A tyrosine sat at the heart of the site, its ring set on a helix among lysine and arginine side chains, with a histidine on the loop just beyond. It belonged to the target, the FAD assembly factor SdhE from a Rhodobiaceae bacterium, and facing it was a helical minibinder of 88 residues. The structures and binding effects described here were all computed, and experiments might show otherwise.

Target sequence: MNKILIRKLIYRSWHRGTKELDMILGNFAESNLHNLNETELNEYLVILDEEDPDLYQWLVNNQNPNKNIDMNIINKIRNFINDNKISYD

Starting binder sequence: MSEEILKKIKEKGEKLYREVREEYPGFTKEDAEILLFFGVADGKIDDEFIKSALRHHPKYKEYSEEEKKKKLKKAKEILEKILEEVLQ

Here is the predicted structure of the unmutated complex.
Amino acid sequence: MNKILIRKLIYRSWHRGTKELDMILGNFAESNLHNLNETELNEYLVILDEEDPDLYQWLVNNQNPNKNIDMNIINKIRNFINDNKISYD
Amino acid sequence: MSEEILKKIKEKGEKLYREVREEYPGFTKEDAEILLFFGVADGKIDDEFIKSALRHHPKYKEYSEEEKKKKLKKAKEILEKILEEVLQ
């Protein structure tokens, strides 16, 4: 387990361009990254490299990526959002 | 990472914070320390962490894209210089 990689991913998860994505990704990272294997952590890193508008469409509006993105991580984040049922008014 | 290096990161993070706080309002002492920590771990500064820190500052949204690039470049140069001081 690469603890430094997890710290980097948590930092980036909390530091997006919108408060809504901060709350989604930051909370997901705090709750879940320690349970991911190294392959899954690298997949999450690839997701974090994407732009905020795309992430919002994929995670909040449930639009499927039109590029080669690993849906395993996307589905984990979507499930996290649903399980916590957080309102973003 | 050794206790001595961690102490240097804390000391140089304070220096970094003091050098940048007027130009980069909202950049915190904790940002400075953690970005240096990542720099030591990697042996280099990754632009994505600087971008992440800068994106959170209230005034950052008011800058043009050209100004954002200029501020990113300047922040990276300062952080790289201080990273060298930690690694000496």

The binder's second and third helices met the target's Tyr11 and its neighbors Ile4, Arg7, Lys8 and Arg12, and reached on to His15 and Arg16. Each round mutated the running best, initially the starting design, and was judged against it.

Round 1 made F49D in the binder's third helix, where Phe49 had rested against the target's Lys8 and Arg12. The mutation was predicted to stabilize the complex and was kept. The new aspartate formed salt bridges with both residues, as did the binder's nearby Asp46. A phenyl ring can cover the hydrocarbon stems of basic side chains, but a carboxylate complements their charge, which probably mattered more here.

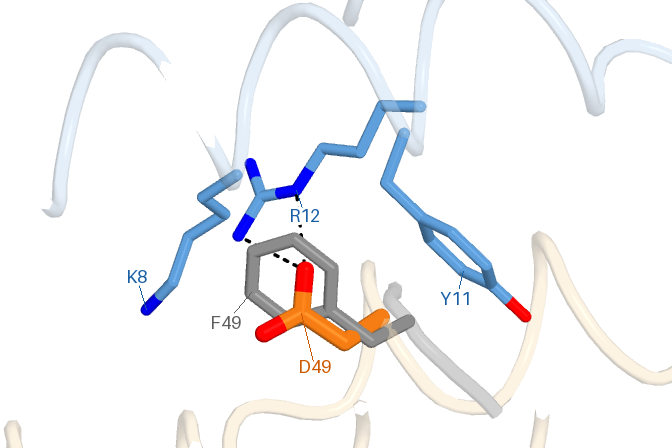
F49D, with the old side chain in gray, the new one in orange and the target's Lys8, Tyr11 and Arg12 in blue. Throughout, dashed lines are the polar contacts of just the one model drawn; the text follows the consensus of the predictions, so the two can differ.

Round 2 combined D42H, D46E and E48W. Asp42, in the second helix, had paired with the target's Lys8, the loop residue Asp46 with Lys8 and Arg12, and Glu48, in the third helix, had lain against Arg12. The design scored far below the running best, and no reliable binding arrangement emerged. Removing acids and adding bulk beside a basic patch may have been responsible, though the mutations could not be judged separately.

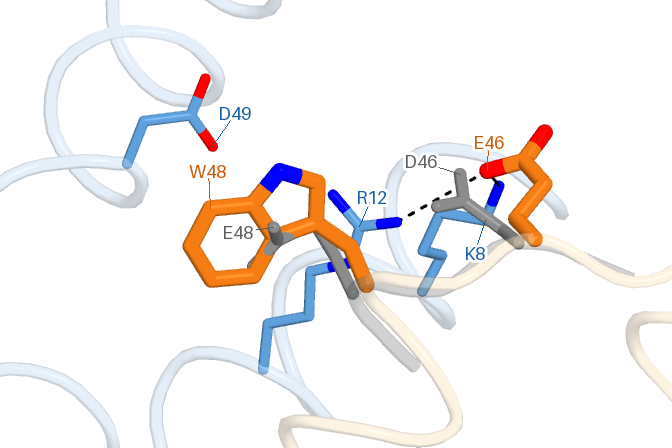
E48W and D46E near the target's Lys8, Arg12 and Asp49.

Round 3 tried E48K alone. Besides touching the target's Arg12, Glu48 had sat close to the like charge of the target's Asp49. The lysine came out ahead in the prediction and was carried forward. It formed a salt bridge with that aspartate, and the binder's Lys51 gained one with the target's Glu51. Turning repulsion into attraction apparently outweighed the cost of a positive charge near Arg12.

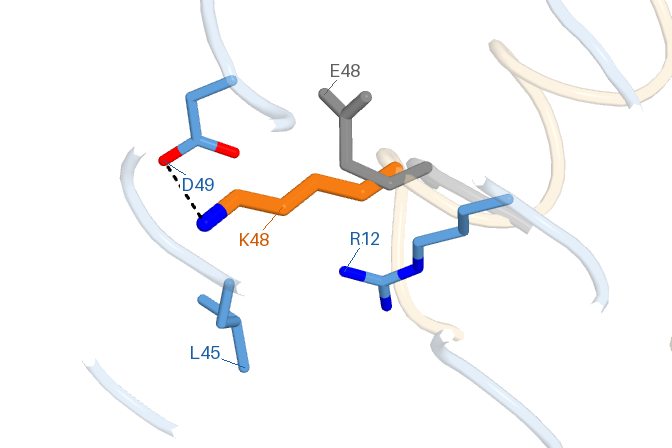
E48K with the target's Arg12, Leu45 and Asp49.

Round 4 brought D49E, R55L and H56Y to the third helix. The binder's Asp49 had bridged the target's Lys8 and Arg12, Arg55 had hydrogen-bonded to the His15 backbone and leaned on Arg16, and His56 had hydrogen-bonded to Asp22 and the Trp14 backbone. Together the mutations were predicted to destabilize the complex. Glu49 touched the basic pair without forming salt bridges, Leu55 made no lasting contact, and Tyr56 merely lay against His15 and Arg16. Any of these polar losses could have contributed.

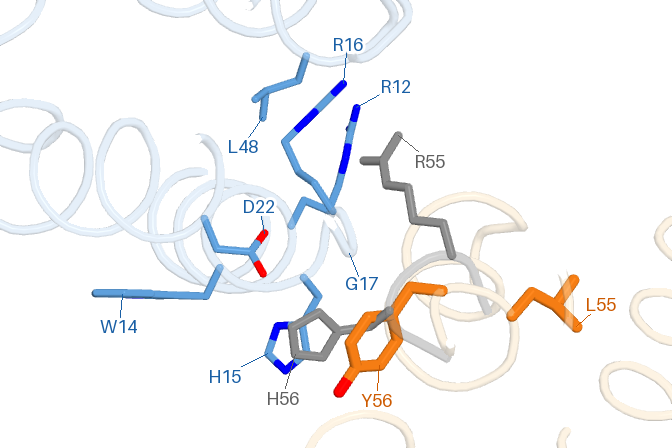
H56Y and R55L beside the target's Trp14, His15, Arg16 and Asp22.

Round 5 introduced S52K, at a third-helix serine tucked against the target's Tyr11 and Arg12. The variant came out far behind in the prediction, and the binder could not be placed with confidence. A long, positive side chain probably had too little room there and an unwelcome neighbor in Arg12.

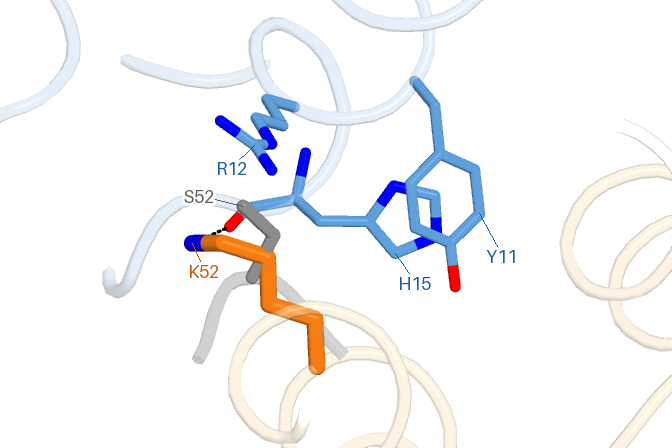
S52K with the target's Tyr11, Arg12 and His15.

In round 6, D31A replaced a second-helix aspartate that hydrogen-bonded to the target's Tyr11. It scored far below the running best. Alanine only grazed the tyrosine, and the binder's His56 lost its bond to the Trp14 backbone. A tyrosine hydroxyl in an interface benefits from a polar partner, and the aspartate seems to have supplied one that also helped align the binder.

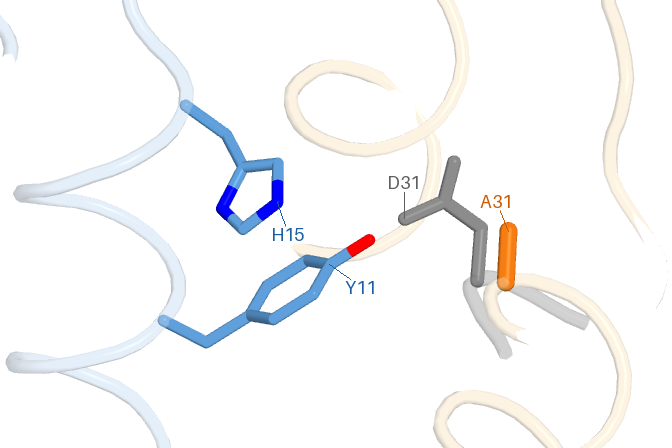
D31A beside the target's Tyr11 and His15.

Round 7 joined I34Q, K48R and S52Q. Ile34, in the second helix, had touched the target's Arg7 and Tyr11, Lys48 had paired with the target's Asp49, and Ser52 had nestled against Tyr11 and Arg12. The set was predicted to destabilize the complex severely, leaving no dependable model of the interface. Crowding at position 52 would fit the lysine result, but the other mutations may have shared the blame.

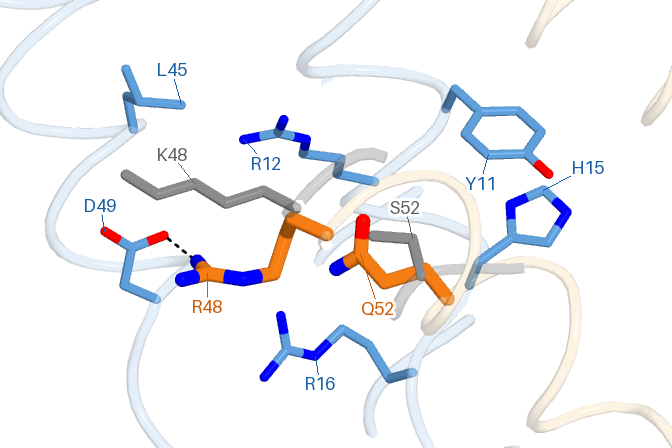
K48R and S52Q among the target's Tyr11, Arg12, His15 and Asp49.

Round 8 tested R55W, exchanging the arginine that bonded to the target's His15 backbone and lay against Arg16. The design scored about level with the running best and was not adopted. Tryptophan found no stable contact, His56 lost its hydrogen bonds to the target, and Lys51 lost its salt bridge. Relief of repulsion from Arg16 may have compensated, but the contacts did not readily explain the tie.

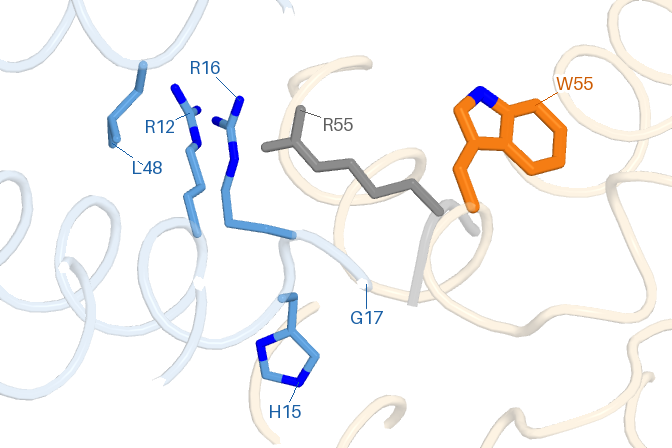
R55W near the target's Arg12, His15 and Arg16.

Round 9 combined D31H, D49Q and R55Q, altering the binder's partners for the target's Tyr11, for Lys8 and Arg12, and for the His15 backbone, respectively. This design fell far behind in the prediction. His31 still bonded to Tyr11 and Gln55 to the His15 backbone, while Gln49 reached the Lys8 backbone. The salt bridges of position 49 were gone, however, as were those from Asp46 to Arg12 and from Lys51 to Glu51. Neutral hydrogen bonds may have been poor substitutes for charge pairing.

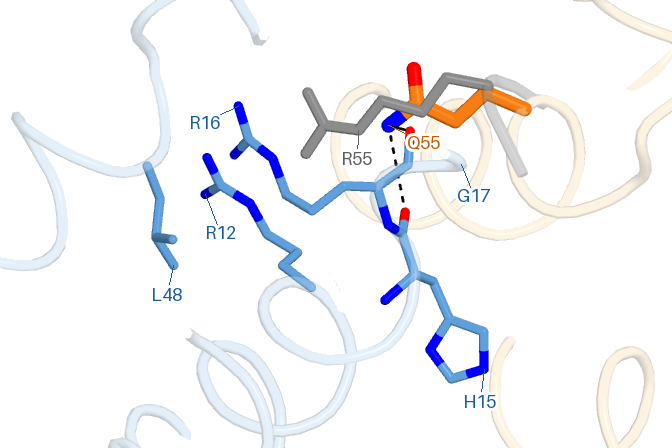
R55Q with the target's Arg12, His15 and Arg16.

Round 10 made F37E in the second helix, where Phe37 had rested on the target's Ile4. It scored above the running best and took its place. The glutamate formed a salt bridge with Arg7, while the binder's Phe38 picked up the contact with Ile4 and Leu35 settled against Tyr11. The binder thus appeared to gain a charge pair without leaving Ile4 uncovered.

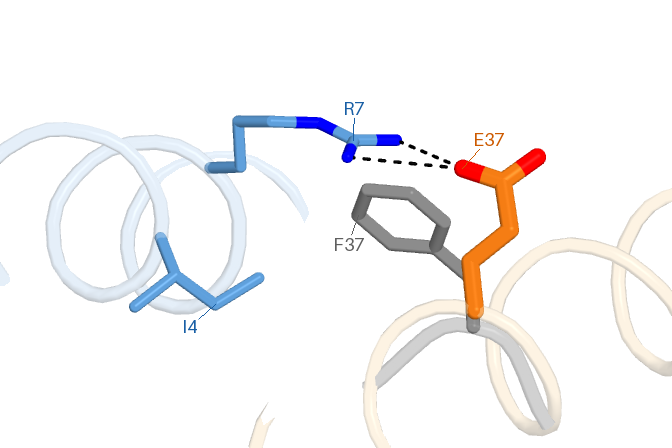
F37E with the target's Ile4 and Arg7.

Round 11 tried I34T, at the isoleucine lying against the target's Tyr11. Predicted stability was essentially unchanged, and the running best stood. Threonine also lay against the ring, which suggested that a smaller branched side chain sufficed.

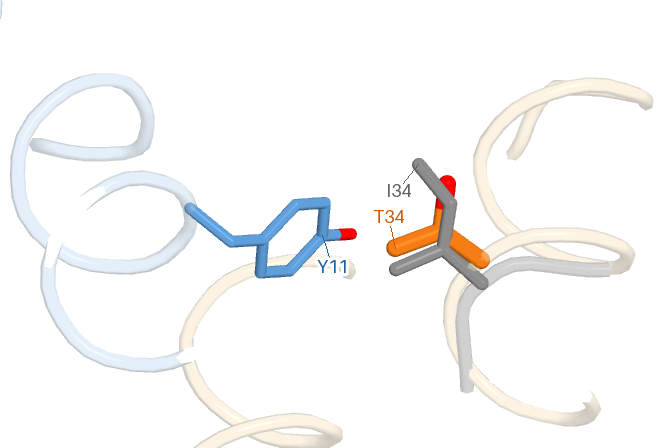
I34T against the target's Tyr11.

Round 12 returned to Arg55, the partner of the target's His15 backbone and neighbor of Arg16, with R55K. The mutation was predicted to destabilize the complex. Lysine stayed beside Arg16 but made no backbone bond, and His56 lost its bonds to Trp14 and Asp22. Those bonds had also vanished with tryptophan, at no evident cost, so lysine's difficulty may have been that it lost them while retaining the repulsion.

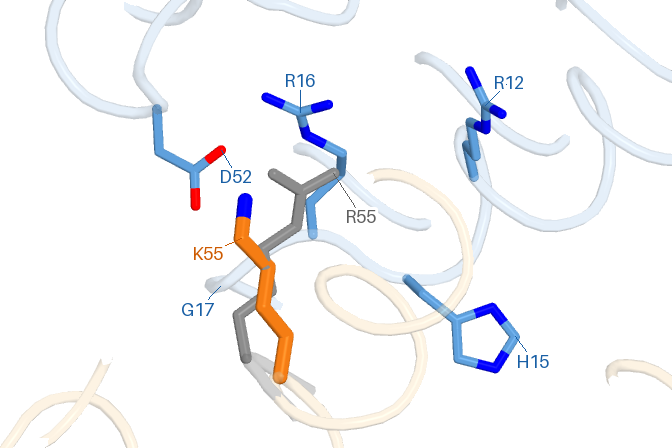
R55K near the target's Arg12, His15 and Arg16.

Round 13 applied K48Q, D49Y and S52G. Lys48 had paired with the target's Asp49, the binder's own Asp49 with Lys8 and Arg12, and Ser52 had touched Tyr11 and Arg12. The result scored far below the running best. Gln48 only leaned on Arg12, Tyr49 spread over Lys8, Tyr11 and Arg12, and Gly52 just brushed His15. With the salt bridges of Asp46 and Lys51 gone too, the collapse of charge pairing was a likely cause, although glycine can also weaken a helix.

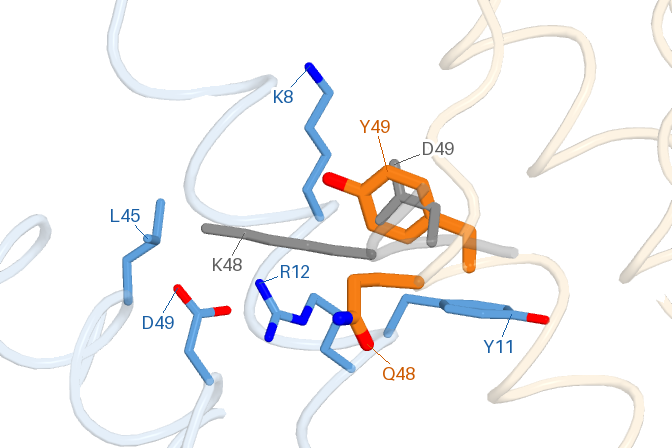
D49Y and K48Q with the target's Lys8, Tyr11, Arg12 and Asp49.

Round 14 grouped F38Y, K48I and A53L. Phe38, in the second helix, had spanned the target's Ile4, Arg7, Lys8 and Tyr11, Lys48 had paired with the target's Asp49, and Ala53, in the third helix, had grazed Tyr11. A large destabilization was predicted, with no trustworthy placement of the binder. Extra bulk around Tyr11 and the removal of lysine's charge were both plausible causes.

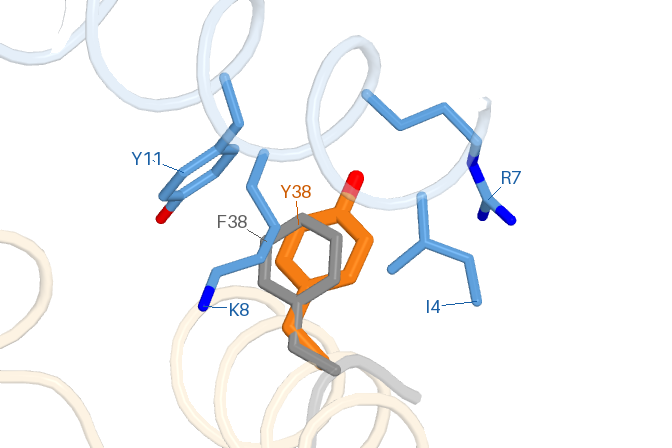
F38Y among the target's Ile4, Arg7, Lys8 and Tyr11.

Round 15 made D46Q in the loop, where the aspartate had bridged the target's Lys8 and Arg12. It came out far behind in the prediction. Glutamine managed a hydrogen bond to Arg12, but the binder's Asp49 lost its salt bridge with Lys8. The neighboring aspartates seemed to work as a unit, which a longer, neutral side chain disturbed.

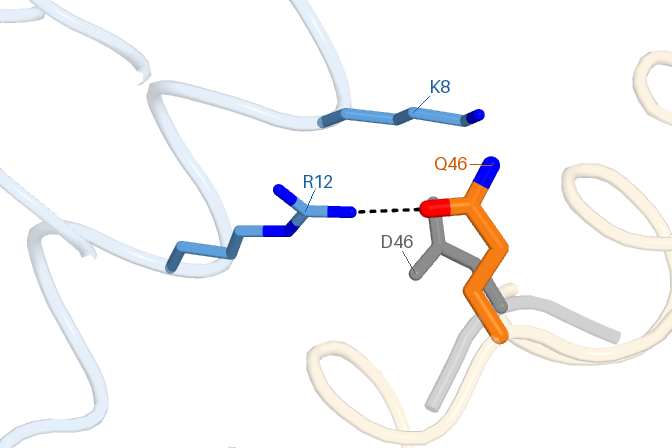
D46Q facing the target's Lys8 and Arg12.

Round 16 combined I34T, S52A and E65K. Ile34 had touched the target's Tyr11, Ser52 both Tyr11 and Arg12, and Glu65, in the fifth helix, had no lasting target contact. The design scored above the running best, and all three mutations were retained. Thr34 and Ala52 preserved the packing, Lys65 stayed clear of the target, and Arg55 gained a bond to the Arg12 backbone. Since I34T alone had been neutral, the small, helix-favoring alanine was a plausible contributor, but its effect was not isolated.

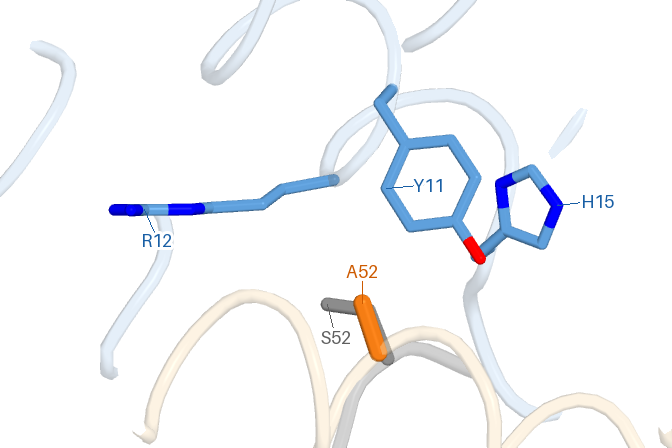
S52A with the target's Tyr11, Arg12 and His15.

Round 17 tested D49N, replacing the binder's acid opposite the target's Lys8 and Arg12 with an amide of nearly the same shape. The variant came out behind in the prediction. Asparagine scarcely reached Lys8, Tyr11 or Arg12, and Asp46 lost its salt bridge with Lys8. With size nearly constant, the loss pointed to the charge itself.

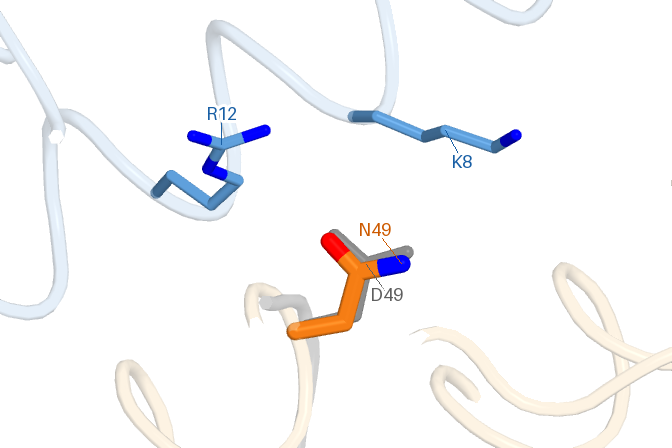
D49N opposite the target's Lys8 and Arg12.

Round 18 made R18N in the first helix and K70E and I82Y in the fifth, all at positions without lasting target contact. The design scored much the same as the running best and was set aside. The new side chains also stayed off the target, which probably explained the indifference, though Arg55 lost its bond to the Arg12 backbone.

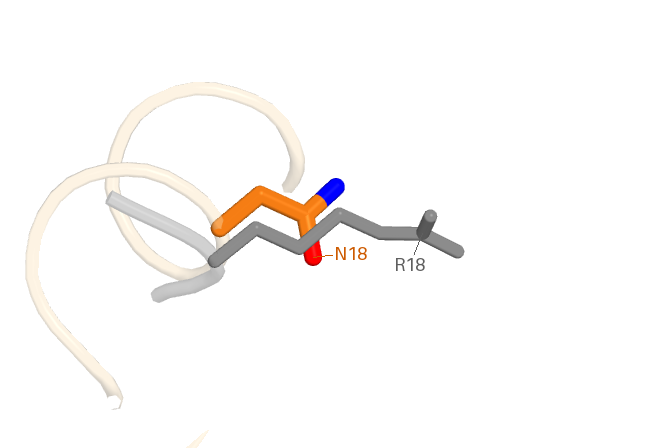
R18N, with no target residue near enough to be drawn.

The best design overall was that of round 16, carrying I34T, F37E, E48K, F49D, S52A and E65K. It came out far ahead of the starting design in the prediction, with a confidently modelled interface.

Final binder sequence: MSEEILKKIKEKGEKLYREVREEYPGFTKEDAETLLEFGVADGKIDDKDIKAALRHHPKYKEYSKEEKKKKLKKAKEILEKILEEVLQ

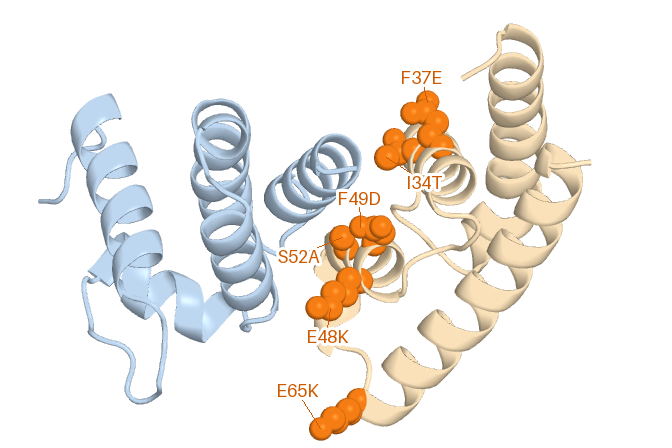
The whole final complex, with the target in pale blue, the binder in pale orange and the side chains that differ from the start as orange spheres.

The predictions favored a binder that matched this target's charges residue by residue. Aspartates at binder positions 46 and 49, accompanied by Asp42, served the target's Lys8 and Arg12, and a glutamate at 37 served Arg7. Where the target turned acidic, the preference reversed, with lysine at 48 facing the target's Asp49 and Lys51 facing Glu51. Around the target's Tyr11, the favored arrangement was a hydrogen-bonding aspartate at 31, isoleucine or threonine at 34, and a small residue, alanine or serine, at 52. The binder's Phe38 covered this helix and His56 reached the target's Asp22, although neither was tested alone. At 55, arginine bonded to the target's backbone and was preferred to lysine, though tryptophan did about as well. The changes to avoid, by these predictions, were neutral replacements for the acids at 46 and 49, removal of the polar group at 31, an acid at 48, and a long side chain at 52.